# Substitutions in a nanobody directed at an AB hydrolase-1 domain

The target was an AB hydrolase-1 domain-containing protein. The site comprised a stretch running from a helix through a loop into a strand, together with part of a neighbouring helix.

Target sequence: MLSFFVASSADGRVRVRHGYFGQIPETLRTRLSVRVAGTGPDVVLIHGLGASSRYFTPLAQELSRDHRVIVPELPGHGKNMDDGRPVSVARFAHEVSLALRTLNVKDAVILGHSMGAQVSIEIARSRPELLKHLIIAAPAVNDREDTLFRQARRLLQDFPHELNAVKAILLVDYLRCGIPWWAKSCAQMLDYPTIDYLGSVPVPVDVVCGTKDSLSPPDFGLRLVADAPNAKLSVFEDAAHGFNYSHFEQLAQLVRAAG

Starting nanobody: QVQLQESGGGLVQAGGSLRLSCAASGRTDSIVLMGWFRQAPGKEREFVAAIFWDDDEKKYVDSVKGRFTISRDNSKNTVYLEMNSLKPEDTAVYYCGAFALERRGNGIYQVYKYWGQGTQVTVSS

Computed backbone of the complex, before any changes:
Amino acid sequence: MLSFFVASSADGRVRVRHGYFGQIPETLRTRLSVRVAGTGPDVVLIHGLGASSRYFTPLAQELSRDHRVIVPELPGHGKNMDDGRPVSVARFAHEVSLALRTLNVKDAVILGHSMGAQVSIEIARSRPELLKHLIIAAPAVNDREDTLFRQARRLLQDFPHELNAVKAILLVDYLRCGIPWWAKSCAQMLDYPTIDYLGSVPVPVDVVCGTKDSLSPPDFGLRLVADAPNAKLSVFEDAAHGFNYSHFEQLAQLVRAAG
Amino acid sequence: QVQLQESGGGLVQAGGSLRLSCAASGRTDSIVLMGWFRQAPGKEREFVAAIFWDDDEKKYVDSVKGRFTISRDNSKNTVYLEMNSLKPEDTAVYYCGAFALERRGNGIYQVYKYWGQGTQVTVSS
């Protein structure tokens, strides 16, 4: 299924119809591409900056054995078209929330990776009825004096530690995202107050960090949980930033413990 | 379990100094980080300072840099917060926190948080 319509309206929405493991039905209020697999309790997997649903494939396949796994693609990522509207974490959260409501998601475990962690925090704050548990894996850092250039450099420093399959997926996804949209999204990621907002999440939170992750190191995870009584920190040994792919079994274990 | 006992709080005039102490007991061999957090009335608990157990790396919130110093004793079971040039804005209950690492298997470690009872610091103008 290809995207076949984009339009602006007075409310500023962009409409895109997609196939998925299936298609969002025509009556949906959202225009996001969403992949769905399996049956059972709801699990939502939200990807990060420049990525797509593709690097969640091993985790989604594993969880689909006993869950309905829902993997949306953010505006301007994967096969979704950039519509020129302003980028923000709040917009991404709103668009994902609409797709989840259309799919009748309730009481889900939501897992967000990297920038997807920020999107997931925003969903949990604004629409707590959608989830019972939040997992934020390798959450995007907002407590450094980082620029777009430094973020790009940190990605290059992380890259040698990633599996070849992850490298191949991310290279294609970054090319599809393109530099202008990547830069706009990165700026919004750096501006989102992750530490301040995590304490207002009204459901249990698991923070997950990897020992080889230079983009989201364990000491950032410690700061996140320090004054968030609803949050716990887990650390994965020998895990680089893309551990949602390489350590999918350990993440599946956490999802199942939450359900 | 890790148990924490704070001491050293009190009333002090602006510009004054206080030293807080936090003694850890129980399973202290699992501690990876200890620190100080504070909560003013009607506000969220906020991070103040932390010290990592293995290399003594120290971190501070910007508002206290240059005024507060975190340290620990030779036994590594007690941490201190030296608070100098105190301001009325520093008035809060100060909590000692300890973060302890537990092995969960399958390459997973989990960090548990333990808190002291808190000690009041009041800075009068």

Structures and outcomes alike came from computation, and none was measured in an assay. Numbering is sequential along each chain rather than by an antibody scheme; residues numbered above 200 belong to the target, and all others to the binder. Each trial was made from, and compared with, the running best, and its substitutions were discarded unless stated otherwise.

1. p.Trp53Tyr (CDR2) with p.Tyr109Leu (CDR3) was predicted to be neutral. Neither residue at 53 engaged the target consistently. Leu109 kept the main-chain hydrogen bond to Val235 and added packing against Val235 and Glu237, while Arg103 gained a salt bridge to Glu237, all without evident benefit.

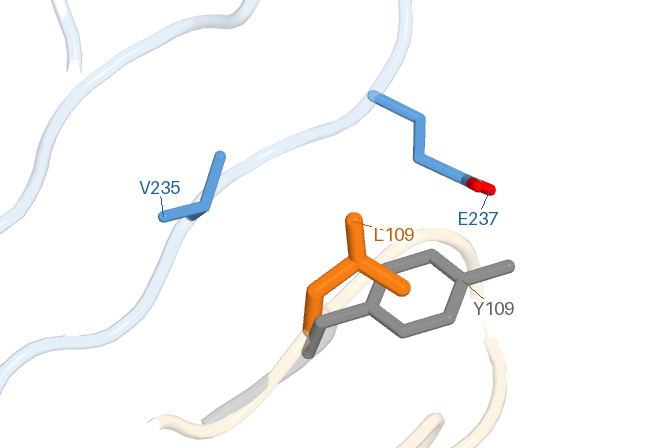
p.Tyr109Leu beside Val235 and Glu237, with the old side chain gray, the new one orange and target residues blue. In every panel, a dashed line is a polar contact in that particular model; the text counts only contacts that most of the models share.

2. p.Phe99Tyr with p.Asn106Lys, both in CDR3, was predicted to be deleterious. Phe99 had rested on helix residues Leu222, Val225 and Ala226, and Asn106 had hydrogen-bonded to Gln253. The variant could not be placed reliably, but a hydroxyl may have suited that nonpolar patch poorly.

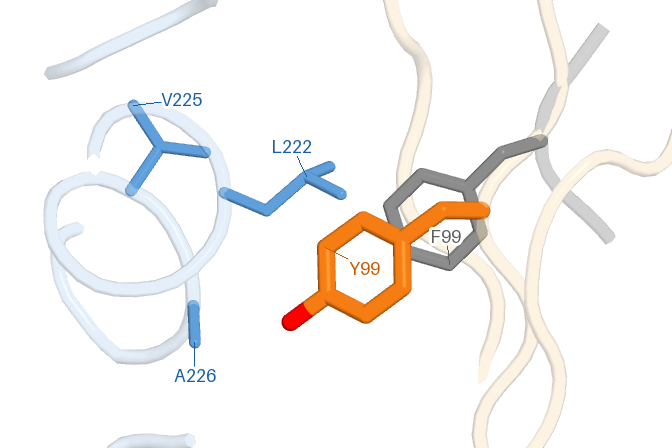
p.Phe99Tyr with target Leu222, Val225 and Ala226.

3. p.Leu33Met (CDR1) with p.Phe52Ile (CDR2) was predicted to stabilize the complex greatly, and the variant became the running best. Met33 preserved the contact with Leu222, whereas Ile52 only grazed Leu222 and Asp219. A flexible methionine and a smaller neighbour perhaps fitted the helix more comfortably, though the contacts alone did not explain the gain.

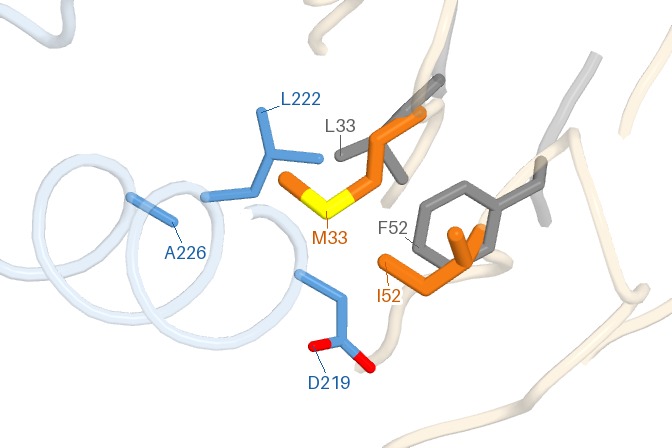
p.Phe52Ile and p.Leu33Met with target Asp219, Leu222 and Ala226.

4. In CDR3, p.Gly107Ile with p.Gln110Val was predicted to destabilize the complex. Ile107 retained the main-chain bond to Glu237 and added packing against it and Gln250. However, Val110 lacked the hydrogen bonds of Gln110 to the Leu233 backbone and Ser234, and Asn106 lost its bonds to Gln250 and Gln253. These polar losses probably outweighed the new packing.

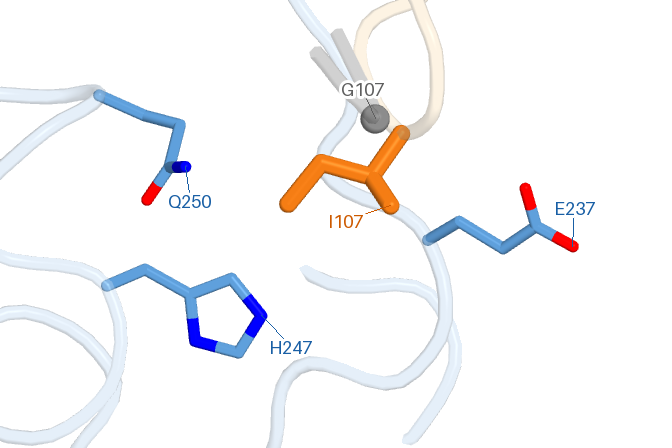
p.Gly107Ile with target Glu237, His247 and Gln250.

5. The CDR3 pair p.Ile108Val and p.Tyr109Asp was predicted to be deleterious. Valine still lay against Phe236 and Gln250. Asp109 kept the main-chain bond to Val235 but replaced tyrosine's packing against Glu237 with a nearby negative charge, making repulsion the likely cause.

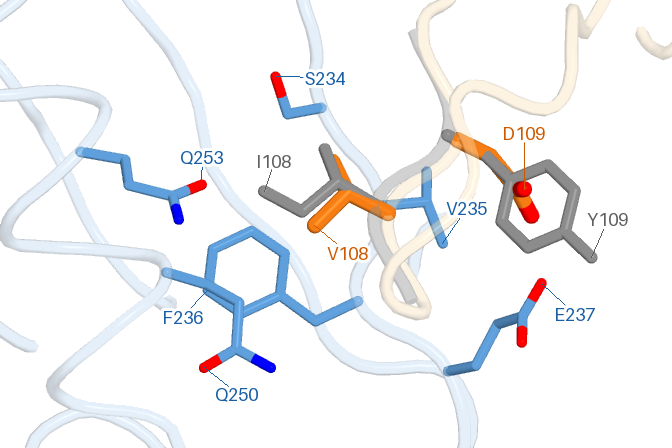
p.Ile108Val and p.Tyr109Asp with target Val235, Phe236, Glu237 and Gln250.

6. Destabilization was predicted for p.Leu101Gln with p.Lys113Asn, both in CDR3. Lys113 had touched Val225 and hydrogen-bonded to the backbone of Val225, Ala228 and Ala231, where the helix ended. Asparagine, shorter and uncharged, apparently could not reach them. The faint contact of Leu101 with Val235 also vanished, as did that of Val111 with Leu222.

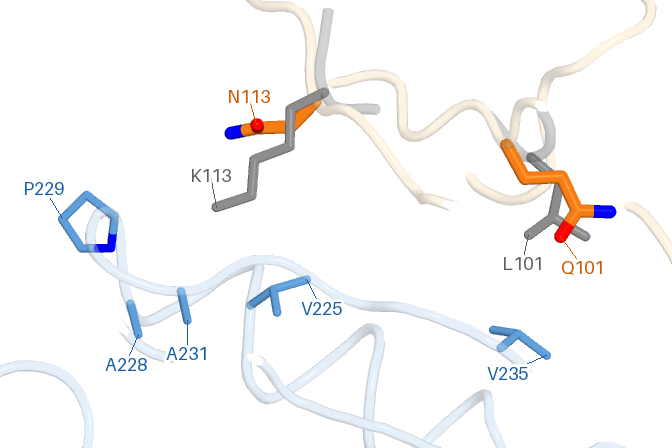
p.Lys113Asn and p.Leu101Gln with target Val225, Ala228, Ala231 and Val235.

7. p.Ile108Glu with p.Lys113His was predicted to be strongly deleterious. No dependable binding geometry emerged. Glutamate plausibly brought an unwelcome charge beside Phe236, and histidine probably lacked lysine's reach to the target backbone; either could have been responsible.

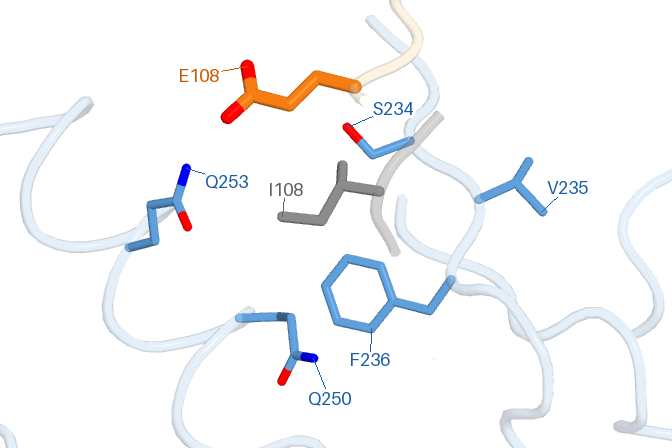
p.Ile108Glu, laid onto the earlier design's pose, with target Phe236 and Gln250.

8. p.Ile52Gly with p.Ile108Met was predicted to destabilize the complex. Met108 extended its packing to Leu254, and Lys59 gained a salt bridge to Asp219. Gly52, however, made no lasting contact, while Val32 left Leu222 and Phe99 left Val225. Removing the side chain at 52 may have loosened the hold on the helix.

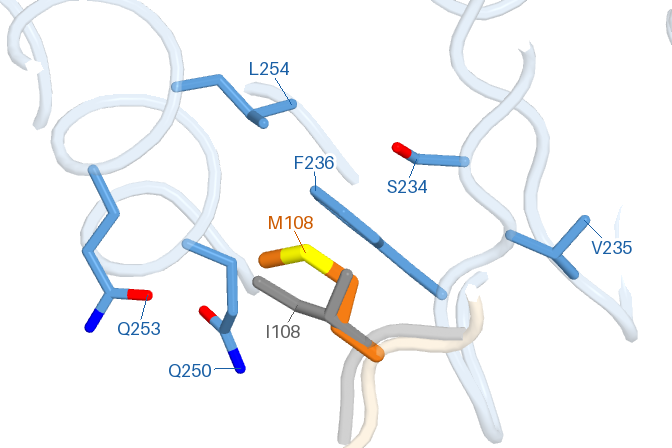
p.Ile108Met with target Phe236, Gln250 and Leu254.

9. A deleterious effect was predicted for p.Leu101Asp with p.Tyr109Val. Val109 preserved the contacts with Val235 and Glu237, and Lys59 paired with Asp219. Yet Asp101 no longer brushed Val235, and Val111 parted from Leu222. The same losses had accompanied Gln101, suggesting that a nonpolar residue at 101 helped support the loop.

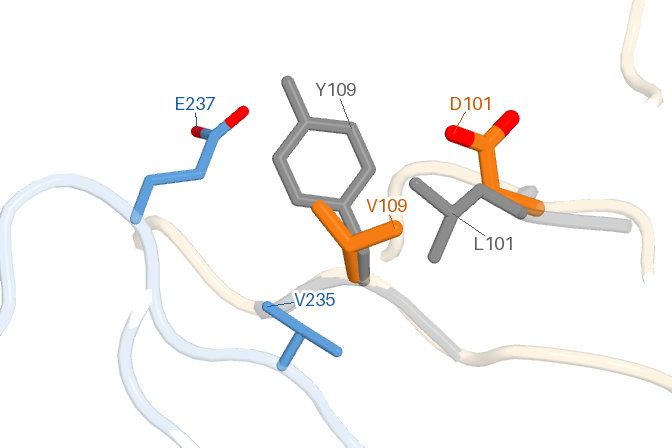
p.Tyr109Val and p.Leu101Asp with target Val235 and Glu237.

10. p.Val32Pro (CDR1) with p.Phe99Val was predicted to destabilize the complex severely. Both original residues had lain against Leu222, and Phe99 had also covered Val225 and Ala226. The variant's placement was uncertain, but valine may have been too small for that patch, and proline may have distorted CDR1.

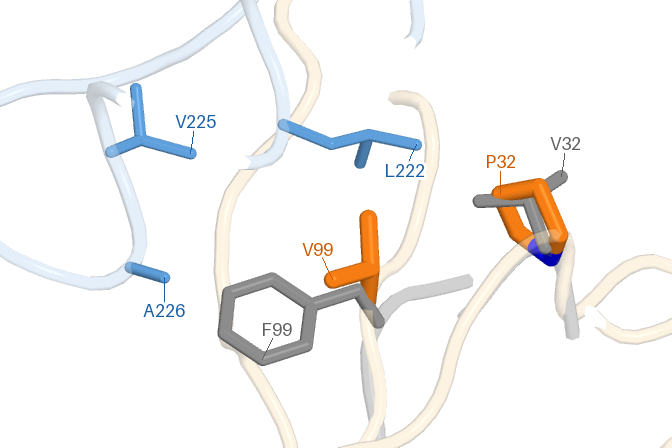
p.Phe99Val and p.Val32Pro, laid onto the earlier design's pose, with target Leu222, Val225 and Ala226.

11. p.Lys59Pro (CDR2) with p.Ile108Val was predicted to be beneficial, and both were carried into the running best. Lys59 had lacked a stable partner in the preceding design, whereas the proline ring rested against Arg223. Val108 maintained the contacts with Phe236 and Gln250, and Asn106 traded its Gln253 bond for packing against Gln250. Valine's acceptance here strengthened the suspicion against Asp109 in trial 5.

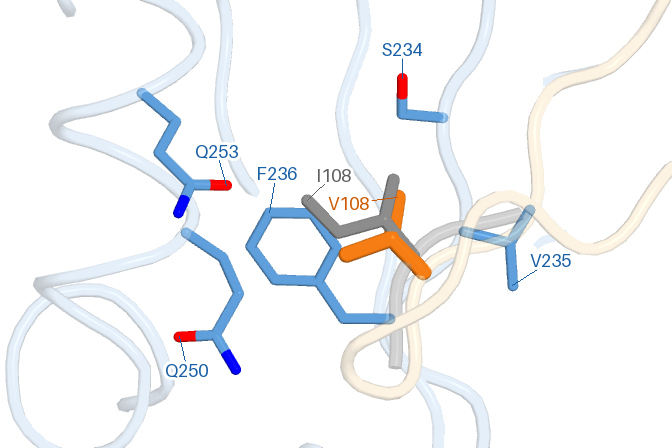
p.Ile108Val with target Phe236, Gln250 and Gln253.

12. p.Val108Tyr with p.Lys113Leu was predicted to be highly deleterious. The model offered no trustworthy arrangement of the complex. Leucine could not donate lysine's side-chain hydrogen bonds, and tyrosine may have crowded the space by Phe236 and Gln250.

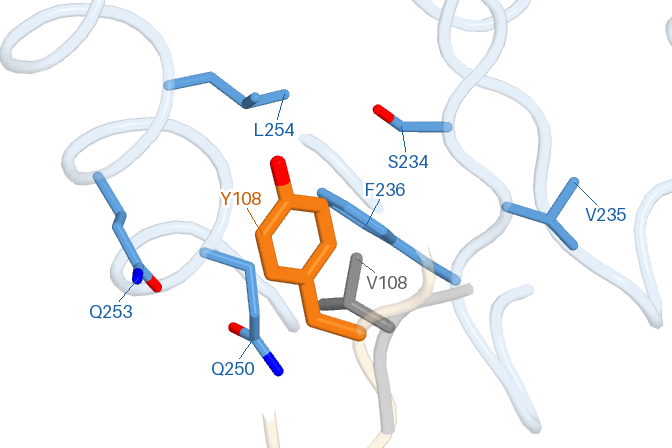
p.Val108Tyr with target Phe236, Gln250 and Leu254.

13. Marked destabilization was predicted for p.Tyr109Gln with p.Val111Phe, both in CDR3. The original residues had paired through their main chains with strand residues Val235 and Leu233, respectively, and the Val111 side chain had nestled against Leu222 and Leu233. The variant's position was unresolved, but a bulky ring at 111 could have forced the paired strands apart.

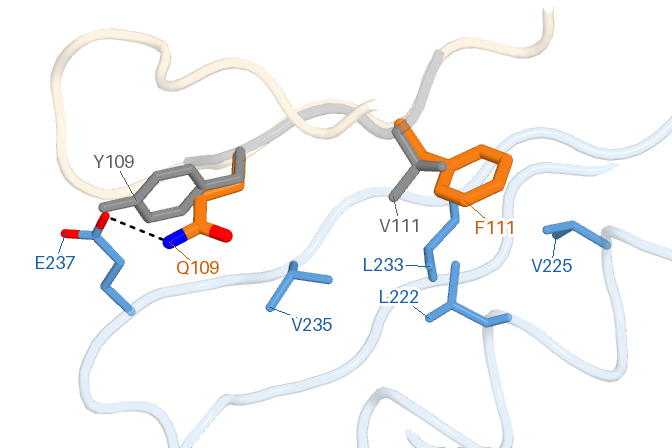
p.Tyr109Gln and p.Val111Phe with target Leu222, Leu233, Val235 and Glu237.

14. p.Phe99Trp with p.Arg103Leu, both in CDR3, was predicted to be strongly deleterious. Trp99 touched Ala226 but no longer Val225, and Leu103 forfeited the salt bridge to Glu237. Val111 also lost Leu222, and Lys113 its bond to Ala228, as though the larger ring had displaced its neighbours.

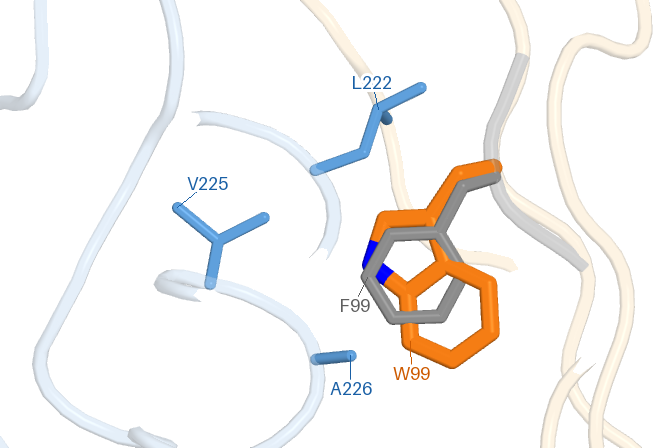
p.Phe99Trp with target Leu222, Val225 and Ala226.

15. p.Pro59Glu with p.Arg103Gln was predicted to destabilize the complex. Glu59 kept the packing against Arg223 and added a salt bridge to it. Gln103, though, gave up the bridge to Glu237, and Asn106 lost its hold on Gln250. The new charge pair apparently did not compensate for these CDR3 losses.

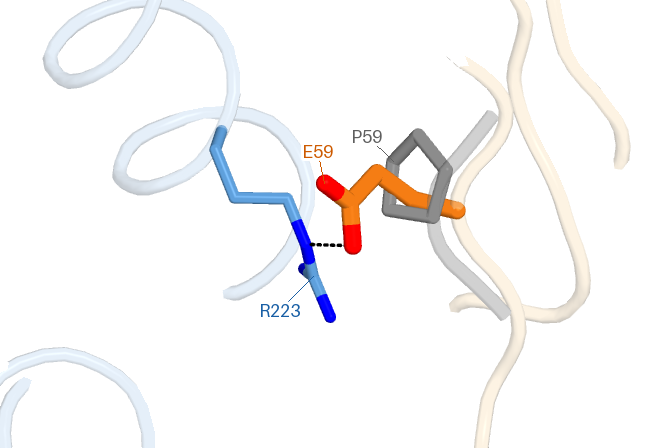
p.Pro59Glu with target Arg223.

16. p.Asp55Asn (CDR2) with p.Lys113Arg was predicted to stabilize the complex, and both were kept. Asp55 had placed a negative charge near Asp219; the neutral amide instead hydrogen-bonded to it and lay against it, presumably relieving repulsion. Arg113 preserved the bonds to the backbone of Val225, Ala228 and Ala231, though not the packing against Val225. Ile52 settled onto Leu222 and Glu57 no longer sat near Asp219, while framework Phe37 left Ala226.

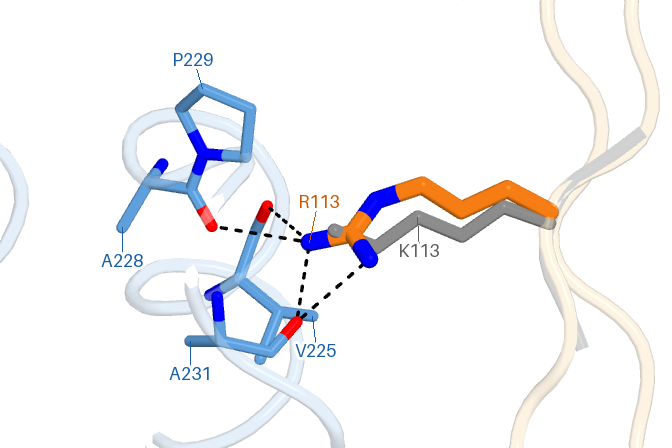
p.Lys113Arg with target Val225, Ala228 and Ala231.

The overall best design carried p.Leu33Met, p.Phe52Ile, p.Asp55Asn, p.Lys59Pro, p.Ile108Val and p.Lys113Arg. Its interface was modelled with confidence, and it was predicted to form a far more stable complex than the starting nanobody.

Final nanobody: QVQLQESGGGLVQAGGSLRLSCAASGRTDSIVMMGWFRQAPGKEREFVAAIIWDNDEKPYVDSVKGRFTISRDNSKNTVYLEMNSLKPEDTAVYYCGAFALERRGNGVYQVYRYWGQGTQVTVSS

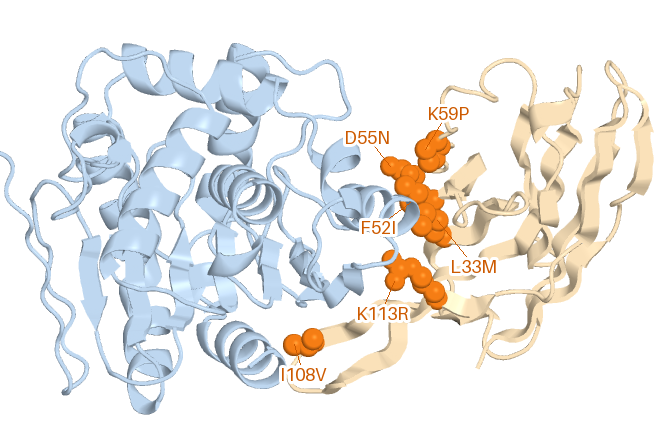
The whole final complex, with the target pale blue, the binder pale orange and side chains differing from the start as orange spheres.

Because substitutions came in pairs, preferences at single positions remain inferences. Against the target helix around Leu222, Val225 and Ala226, the predictions favored well-fitted nonpolar binder residues: Val32, Met33, Ile52, Phe99 and Val111. Pro59 and Glu57 complemented target Arg223, and a neutral hydrogen-bond donor at 55 suited Asp219. Along the target strand, they favored main-chain pairing through binder positions 107, 109 and 111, with a compact aliphatic residue at 108 facing Phe236 and polar residues retained at 106 and 110. Position 113 appeared to need a long, positively charged donor, lysine or arginine, to reach the backbone at the helix end.

The predictions disfavored added acids near target Asp219, Phe236 or Glu237, aromatic bulk at binder positions 108 and 111, polar residues at 101, and replacement of Phe99 or Arg103. Extra contacts did not help when established ones were lost alongside them.